# Designing a minibinder against a Bradyrhizobium cyclase

A tyrosine on one target helix is the landmark of this site, with several binder side chains gathered around it. The target is an adenylate/guanylate cyclase domain-containing protein from Bradyrhizobium, possibly just one domain of it.

Target sequence: MEQEQPVRVGRRLSAIVAADVAGYSRLMGLDEVGTVRTLREHRAVIDVIVARHGGRLVKTIGDGVLLEFPSVVDAVECAVAVQAAMAQRNEGVPVDRRMLFRIGVNLGDILIDGDDILGDGVNVAARLEGIAEPGGICISSSAYEQVRGKVTVEFT

Starting 63-residue binder: MEFDADDIAALRPFPAEDEDGRRLLALAIYDPETDELYRFYLDRDGTLWMAPPGEPPRPLVRR

Folding the sequences together gives this model.
């Protein structure tokens, strides 16, 4: 019997990122094959950037992703880098055909369920994603308070 | 909430466009406890703007 320890449902404060494509149904209606191909290409770039910042893919949700990071600084820097990379990839693409991501970043409590995460921290991240403008980032006040003290800025 | 222009600029807000080419907010900060949403964007002149909850946007000046 390997049951000398009780099964523990873990909880932790975590940096959570939720992202999806703004107007995905519209893009699919314009060019279904092209939209699927573009999403795959952008996701490949996003996956590299996420790994570079120490993030992990928790799961995919339709055209969206749920990510977890070891620190909120890493999460915010990743979100900024992703949007910069997508903006560069959208150069030369007609405005009505651009694939734009909405990104929400939260620092909040989660429940650990194997490789999955659940709970209020995840729900807030999803709400921030829904608030974010296409091509933009919405962060929670808790996430902002953590990152503001970690960025070096020159004042003149 | 008070915001320092250099702290916001360090998060690199950049212009985004909707399907009509209009400028969009690049960054928002949301407090789920108070339900307050602050929106930030950078105009073409390089001026950083902040829209507080329920108020028109105003410049967020550097010291």
């Amino acid at each position: 019997m390997e049951q000398e320890q009780p099964v523990r449902v873990g909880r932790r404060l975590s940096a959570i990122v939720a992202a999806d494509v703004a107007g995905y149904s519209r893009l699919m209606g314009l060019d279904e094959v092209g939209t699927v191909r573009t999403l795959r290409e952008h996701r490949a770039v996003i996956d590299v950037i996420v790994a570079r910042h120490g993030g992990r893919l928790v799961k995919t949700i339709g055209d969206g992703v749920l990510l977890e990071f070891p620190s909120v600084v890493d999460a915010v820097e990743c979100a900024v880098a992703v949007q910069a990379a997508m903006a560069q990839r959208n150069e030369g693409v007609p405005v009505d055909r651009r694939m734009l991501f909405r990104i929400g970043v939260n620092l909040g409590d989660i429940l650990i369920d194997g490789d999955d995460i659940l709970g209020d921290g995840v729900n807030v991240a999803a709400r921030l994603e829904g608030i974010a403008e296409p091509g933009g980032i919405c962060i929670s006040s808790s996430a902002y308070e953590q990152v503001r003290g970690k960025v070096t800025v020159e004042f003149t | 909430m008070e915001f320092d222009a250099d702290d916001i600029a360090a998060l690199r807000p950049f212009p985004a466009e909707d399907e009509d080419g209009r400028r969009l907010l690049a960054l928002a900060i949301y407090d789920p406890e108070t339900d307050e949403l602050y929106r930030f964007y950078l105009d073409r002149d390089g001026t950083l703007w902040m829209a507080p909850p329920g108020e028109p946007p105003r410049p967020l000046v550097r010291r």

All structures and binding effects here are computed, not measured.

That landmark, target Tyr144, touches binder Met1, Phe3, Asp7, Ile8, Leu11 and Ile29. Nearby, the binder's first strand forms backbone hydrogen bonds with target Ile137, Ile139 and Ser141. Each variant mutates the working design, meaning the best binder so far.

## Phenylalanine 3 to lysine, phenylalanine 14 to histidine

Problem: What happens when two loop residues become more polar?

Solution: The variant ranks worse and is set aside. Lys3 still touches target Tyr144, though perhaps less snugly than an aromatic ring. His14 rests against target Ala84, which Phe14 only grazes. Either mutation could be responsible.

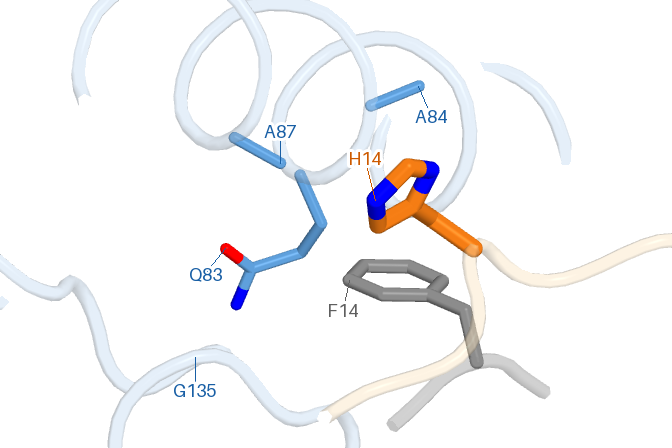
Phenylalanine 14 to histidine near target Gln83 and Ala84, with the old side chain gray, the new orange and target residues blue. These views use one predicted model apiece and draw its polar contacts as dashes; the description keeps to bonds found in a majority of the models.

## Isoleucine 29 to glutamine, tyrosine 30 to asparagine

Problem: How do amides fare in the first strand?

Solution: Predicted binding is far worse, and no reliable bound arrangement emerges. Originally, Ile29 contacts target Ile139 and Tyr144, while Tyr30 lies against target Arg127, Leu128 and Ile131. Polar amides probably suit these largely hydrophobic surfaces poorly.

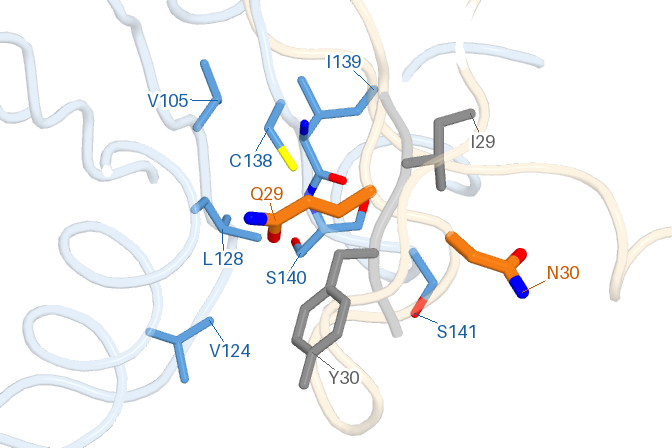
Isoleucine 29 to glutamine and tyrosine 30 to asparagine, overlaid on the earlier pose near target Leu128 and Ile139.

## Alanine 10 to serine, tyrosine 30 to valine

Problem: What follows from a helix hydroxyl and a smaller strand residue?

Solution: The pair ranks far worse, leaving the binder's placement uncertain. Valine may be too short to cover Tyr30's patch, and serine adds polarity where Ala10 meets target Val151.

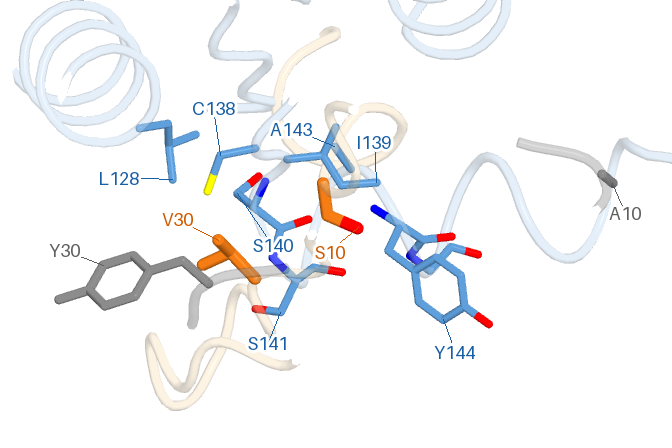
Alanine 10 to serine and tyrosine 30 to valine, overlaid on the earlier pose near target Leu128 and Tyr144.

## Leucine 24 to isoleucine, tyrosine 30 to phenylalanine

Problem: Does it matter if a loop residue changes shape and the ring loses its hydroxyl?

Solution: The ranking hardly moves, so the working design stays. Phe30 keeps tyrosine's packing and backbone bonds, suggesting the hydroxyl is dispensable. Neither residue at binder position 24 makes steady target contact.

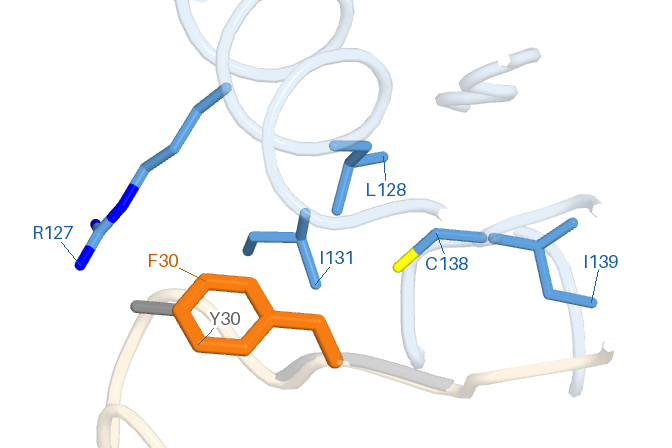
Tyrosine 30 to phenylalanine beside target Arg127, Leu128 and Ile131.

## Isoleucine 29 to valine, tyrosine 30 to leucine

Problem: How do smaller hydrophobic residues serve the strand?

Solution: Predicted binding is about the same, and neither mutation is kept. Val29 retains isoleucine's partners and adds target Ser141. Leu30 keeps target Arg127 and Leu128 but loses Ile131, while binder Leu11 leaves target Tyr144. Position 30 apparently needs no ring.

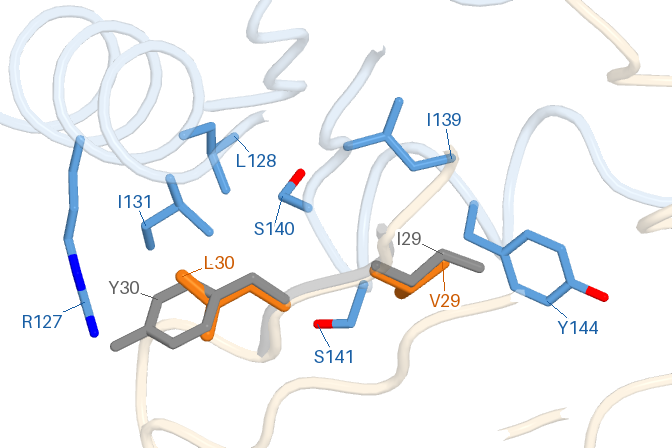
Isoleucine 29 to valine and tyrosine 30 to leucine near target Leu128 and Tyr144.

## Alanine 16 to aspartate, alanine 28 to tyrosine

Problem: What do a loop charge and a strand ring do?

Solution: They are predicted to impair binding. Tyr28 keeps alanine's backbone bonds and contact with target Cys138, adding Ile131, Ala132 and a hydrogen bond to Glu133. Binder position 16 has no steady partner before or after. These contacts do not explain the decline.

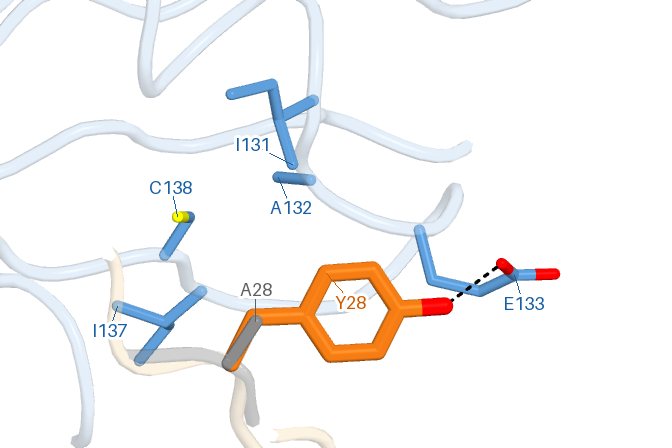
Alanine 28 to tyrosine beside target Ile131, Glu133 and Cys138.

## Aspartate 20 to threonine, isoleucine 29 to asparagine

Problem: What if a loop loses a charge and the strand gains an amide?

Solution: The variant ranks far worse, with no dependable model of the complex. Asp20 has no steady target contact to lose, so removing Ile29's hydrophobic packing is the likelier cause.

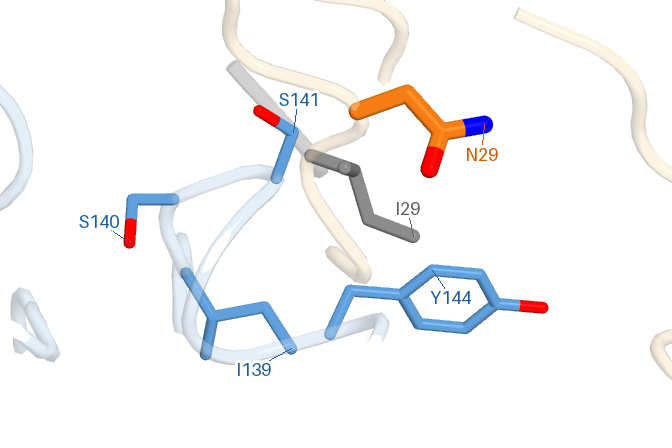
Isoleucine 29 to asparagine near target Ile139 and Tyr144.

## Aspartate 6 to asparagine, leucine 37 to valine

Problem: How do conservative mutations in the first helix and second strand compare?

Solution: They rank about level with the working design and are not adopted. Asn6 gives up aspartate's contact with target Val153. Val37, like leucine, touches target Ile131, whose backbone gains a hydrogen bond from binder Arg39.

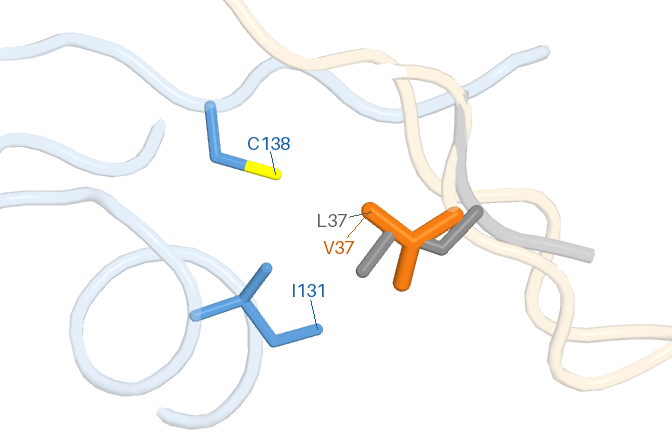
Leucine 37 to valine beside target Ile131 and Cys138.

## Aspartate 6 to methionine, tyrosine 30 to phenylalanine

Problem: What does reducing polarity in both helix and strand do?

Solution: Predicted binding is essentially unchanged, and the working design stands. Phe30 again preserves tyrosine's contacts. Met6 loses target Val153, further suggesting that this contact matters little.

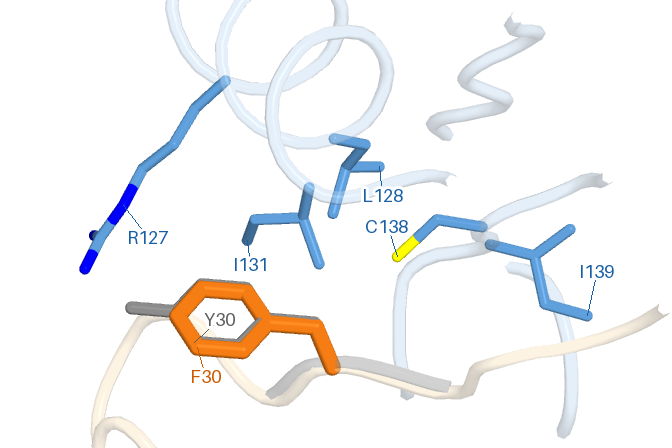
Tyrosine 30 to phenylalanine near target Arg127, Leu128 and Ile131.

## Alanine 28 to phenylalanine, leucine 37 to tyrosine

Problem: How does the binder respond to a new ring on each of these strands?

Solution: It is predicted to bind worse. Phe28 adds target Ile131 and Glu133 to alanine's partners, Tyr37 stays on target Ile131, and binder Met1 loses target Tyr144. The added bulk may shift how the binder sits.

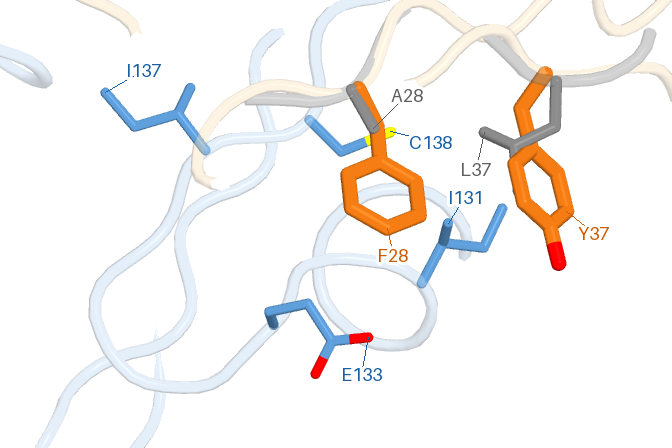
Alanine 28 to phenylalanine and leucine 37 to tyrosine around target Ile131.

## Tyrosine 30 to aspartate, arginine 63 to lysine

Problem: What comes of an acidic strand residue and a different basic terminus?

Solution: The ranking is far worse, and the binder cannot be placed reliably. Arg63 has no steady target partner, which points to position 30. Despite nearby target Arg127, a short carboxylate probably cannot replace packing against Leu128 and Ile131.

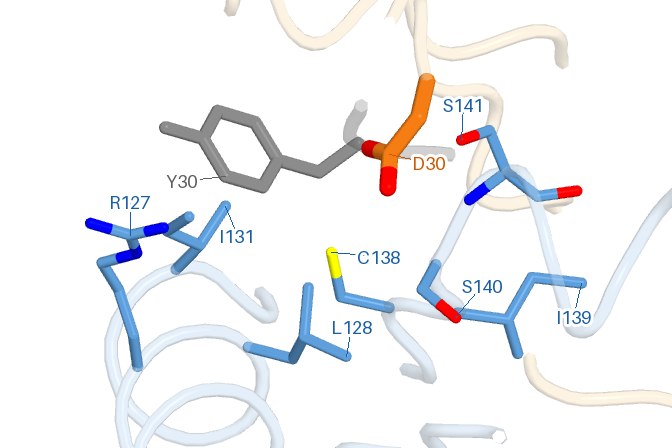
Tyrosine 30 to aspartate, overlaid on the earlier pose near target Arg127 and Leu128.

## Alanine 10 to valine, alanine 28 to phenylalanine

Problem: What happens when helix and strand alanines both grow?

Solution: The mutations are predicted to impair binding severely, with no trustworthy bound structure. Ala10 sits against target Val151 and Ala28 against target Cys138, so larger residues may disturb a close fit.

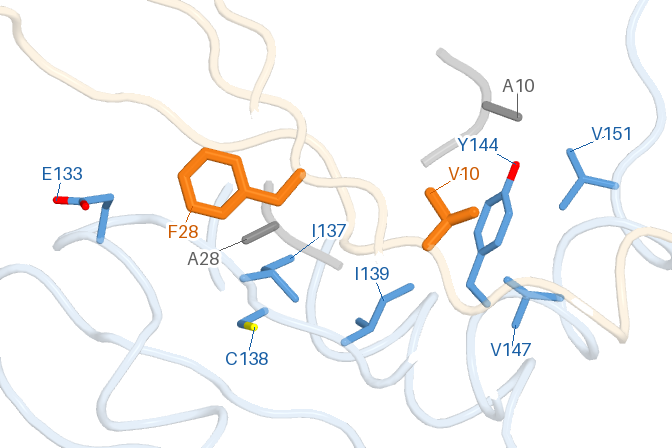
Alanine 10 to valine and alanine 28 to phenylalanine, overlaid on the earlier pose near target Val151 and Cys138.

## Alanine 16 to aspartate, proline 32 to phenylalanine

Problem: How do a charge and an aromatic ring behave in the loops?

Solution: This variant ranks worse. Pro32 only brushes target Val124 and Ser141, whereas Phe32 presses on target Val124 and Leu128. Meanwhile, binder Tyr30 loses target Arg127. The ring may disturb neighboring packing, although Asp16, without a steady contact, could also contribute.

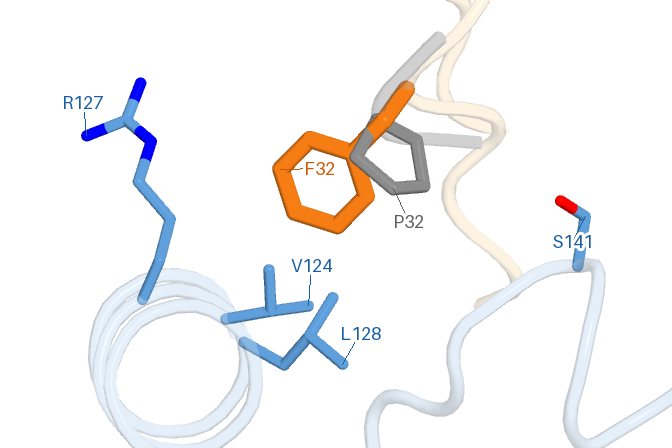
Proline 32 to phenylalanine near target Val124, Arg127 and Leu128.

## Glutamate 2 to arginine, tyrosine 30 to valine

Problem: How does the strand valine fare alongside a loop charge reversal?

Solution: It is predicted to bind far worse, in no well-defined position. Glu2 only skims target Arg148, so the likelier cause is again valine's short reach toward Tyr30's patch.

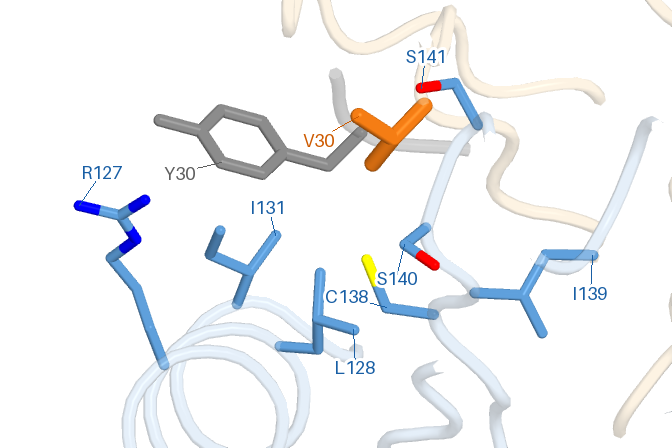
Tyrosine 30 to valine, overlaid on the earlier pose near target Leu128 and Ile131.

## Leucine 25 to proline, leucine 37 to valine

Problem: What does a loop proline do alongside a shorter second-strand residue?

Solution: The pair is predicted to improve binding and enters the working design. Leu25 grazes target Gly136, whereas Pro25 settles against target Glu133. Val37 keeps target Ile131. Since Val37 appeared earlier in a neutral pair, proline is the likelier contributor, perhaps by stiffening the approach to the first strand, but it is never tested alone.

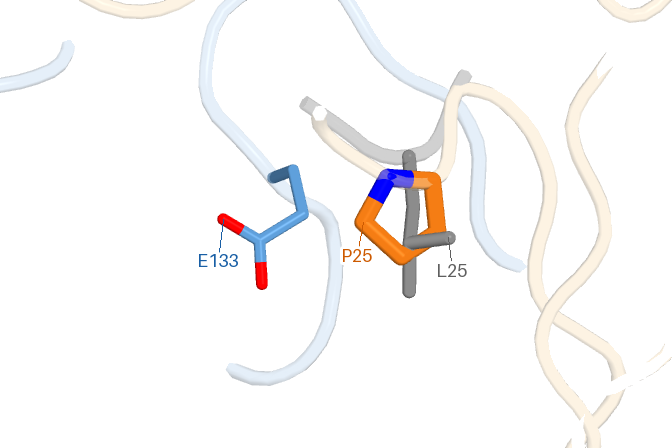
Leucine 25 to proline beside target Glu133.

## Alanine 16 to leucine, alanine 26 to serine

Problem: With Pro25 and Val37 in place, what do a larger hydrophobic loop residue and a strand hydroxyl do?

Solution: The variant ranks far better and becomes the working design. Ala16 scarcely reaches target Pro134, while Leu16 lies against target Gly135. Ser26 preserves alanine's backbone bond with target Ile137.

Elsewhere, binder Leu11 gains target Ile139 and Val147, and binder Phe14 gains target Gln83. Binder Asp7 loses a hydrogen bond to target Gly149's backbone, and binder Arg39 loses a salt bridge with target Glu133. Broader packing plausibly outweighs these polar losses, though neither mutation can be credited alone.

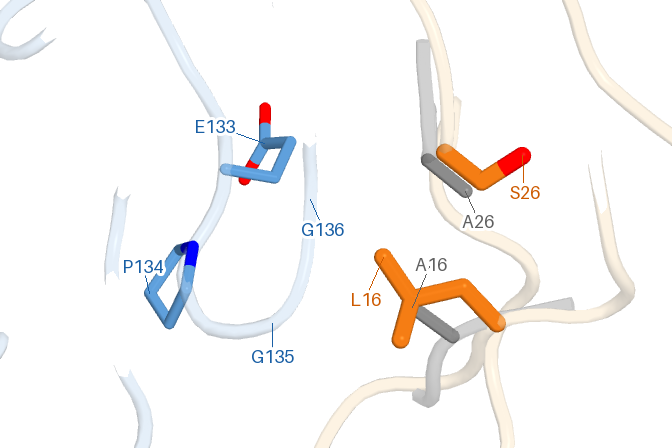
Alanine 16 to leucine and alanine 26 to serine near target Pro134 and Gly135.

## What this target wants

The best design combines alanine 16 to leucine, leucine 25 to proline, alanine 26 to serine and leucine 37 to valine. It is predicted to bind far better than the starting binder.

Final sequence: MEFDADDIAALRPFPLEDEDGRRLPSLAIYDPETDEVYRFYLDRDGTLWMAPPGEPPRPLVRR

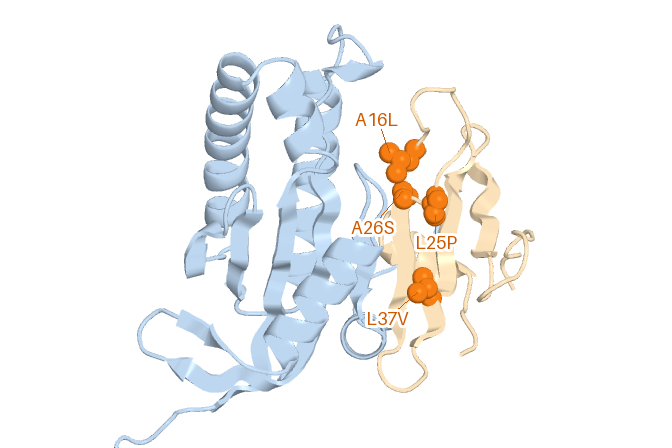
The final complex, with the target pale blue, the binder pale orange and mutated side chains as orange spheres.

The predictions favor a binder strand whose positions 26, 28 and 30 pair with the backbone of target Ile137, Ile139 and Ser141. Along it, they prefer small alanine at 28, hydrophobic isoleucine or valine at 29, and the longer reach of tyrosine, phenylalanine or leucine at 30. Around target Tyr144, the best model keeps a largely hydrophobic cluster, flanked by binder Asp7's salt bridge to target Arg148 and binder Ala10 against target Val151.

Binder Leu16 with Ser26, and Pro25 with Val37, are favored as pairs. Although every mutation is tested with a partner, the predictions consistently disfavor aromatic rings at 28, amides at 29, and valine, asparagine or aspartate at 30.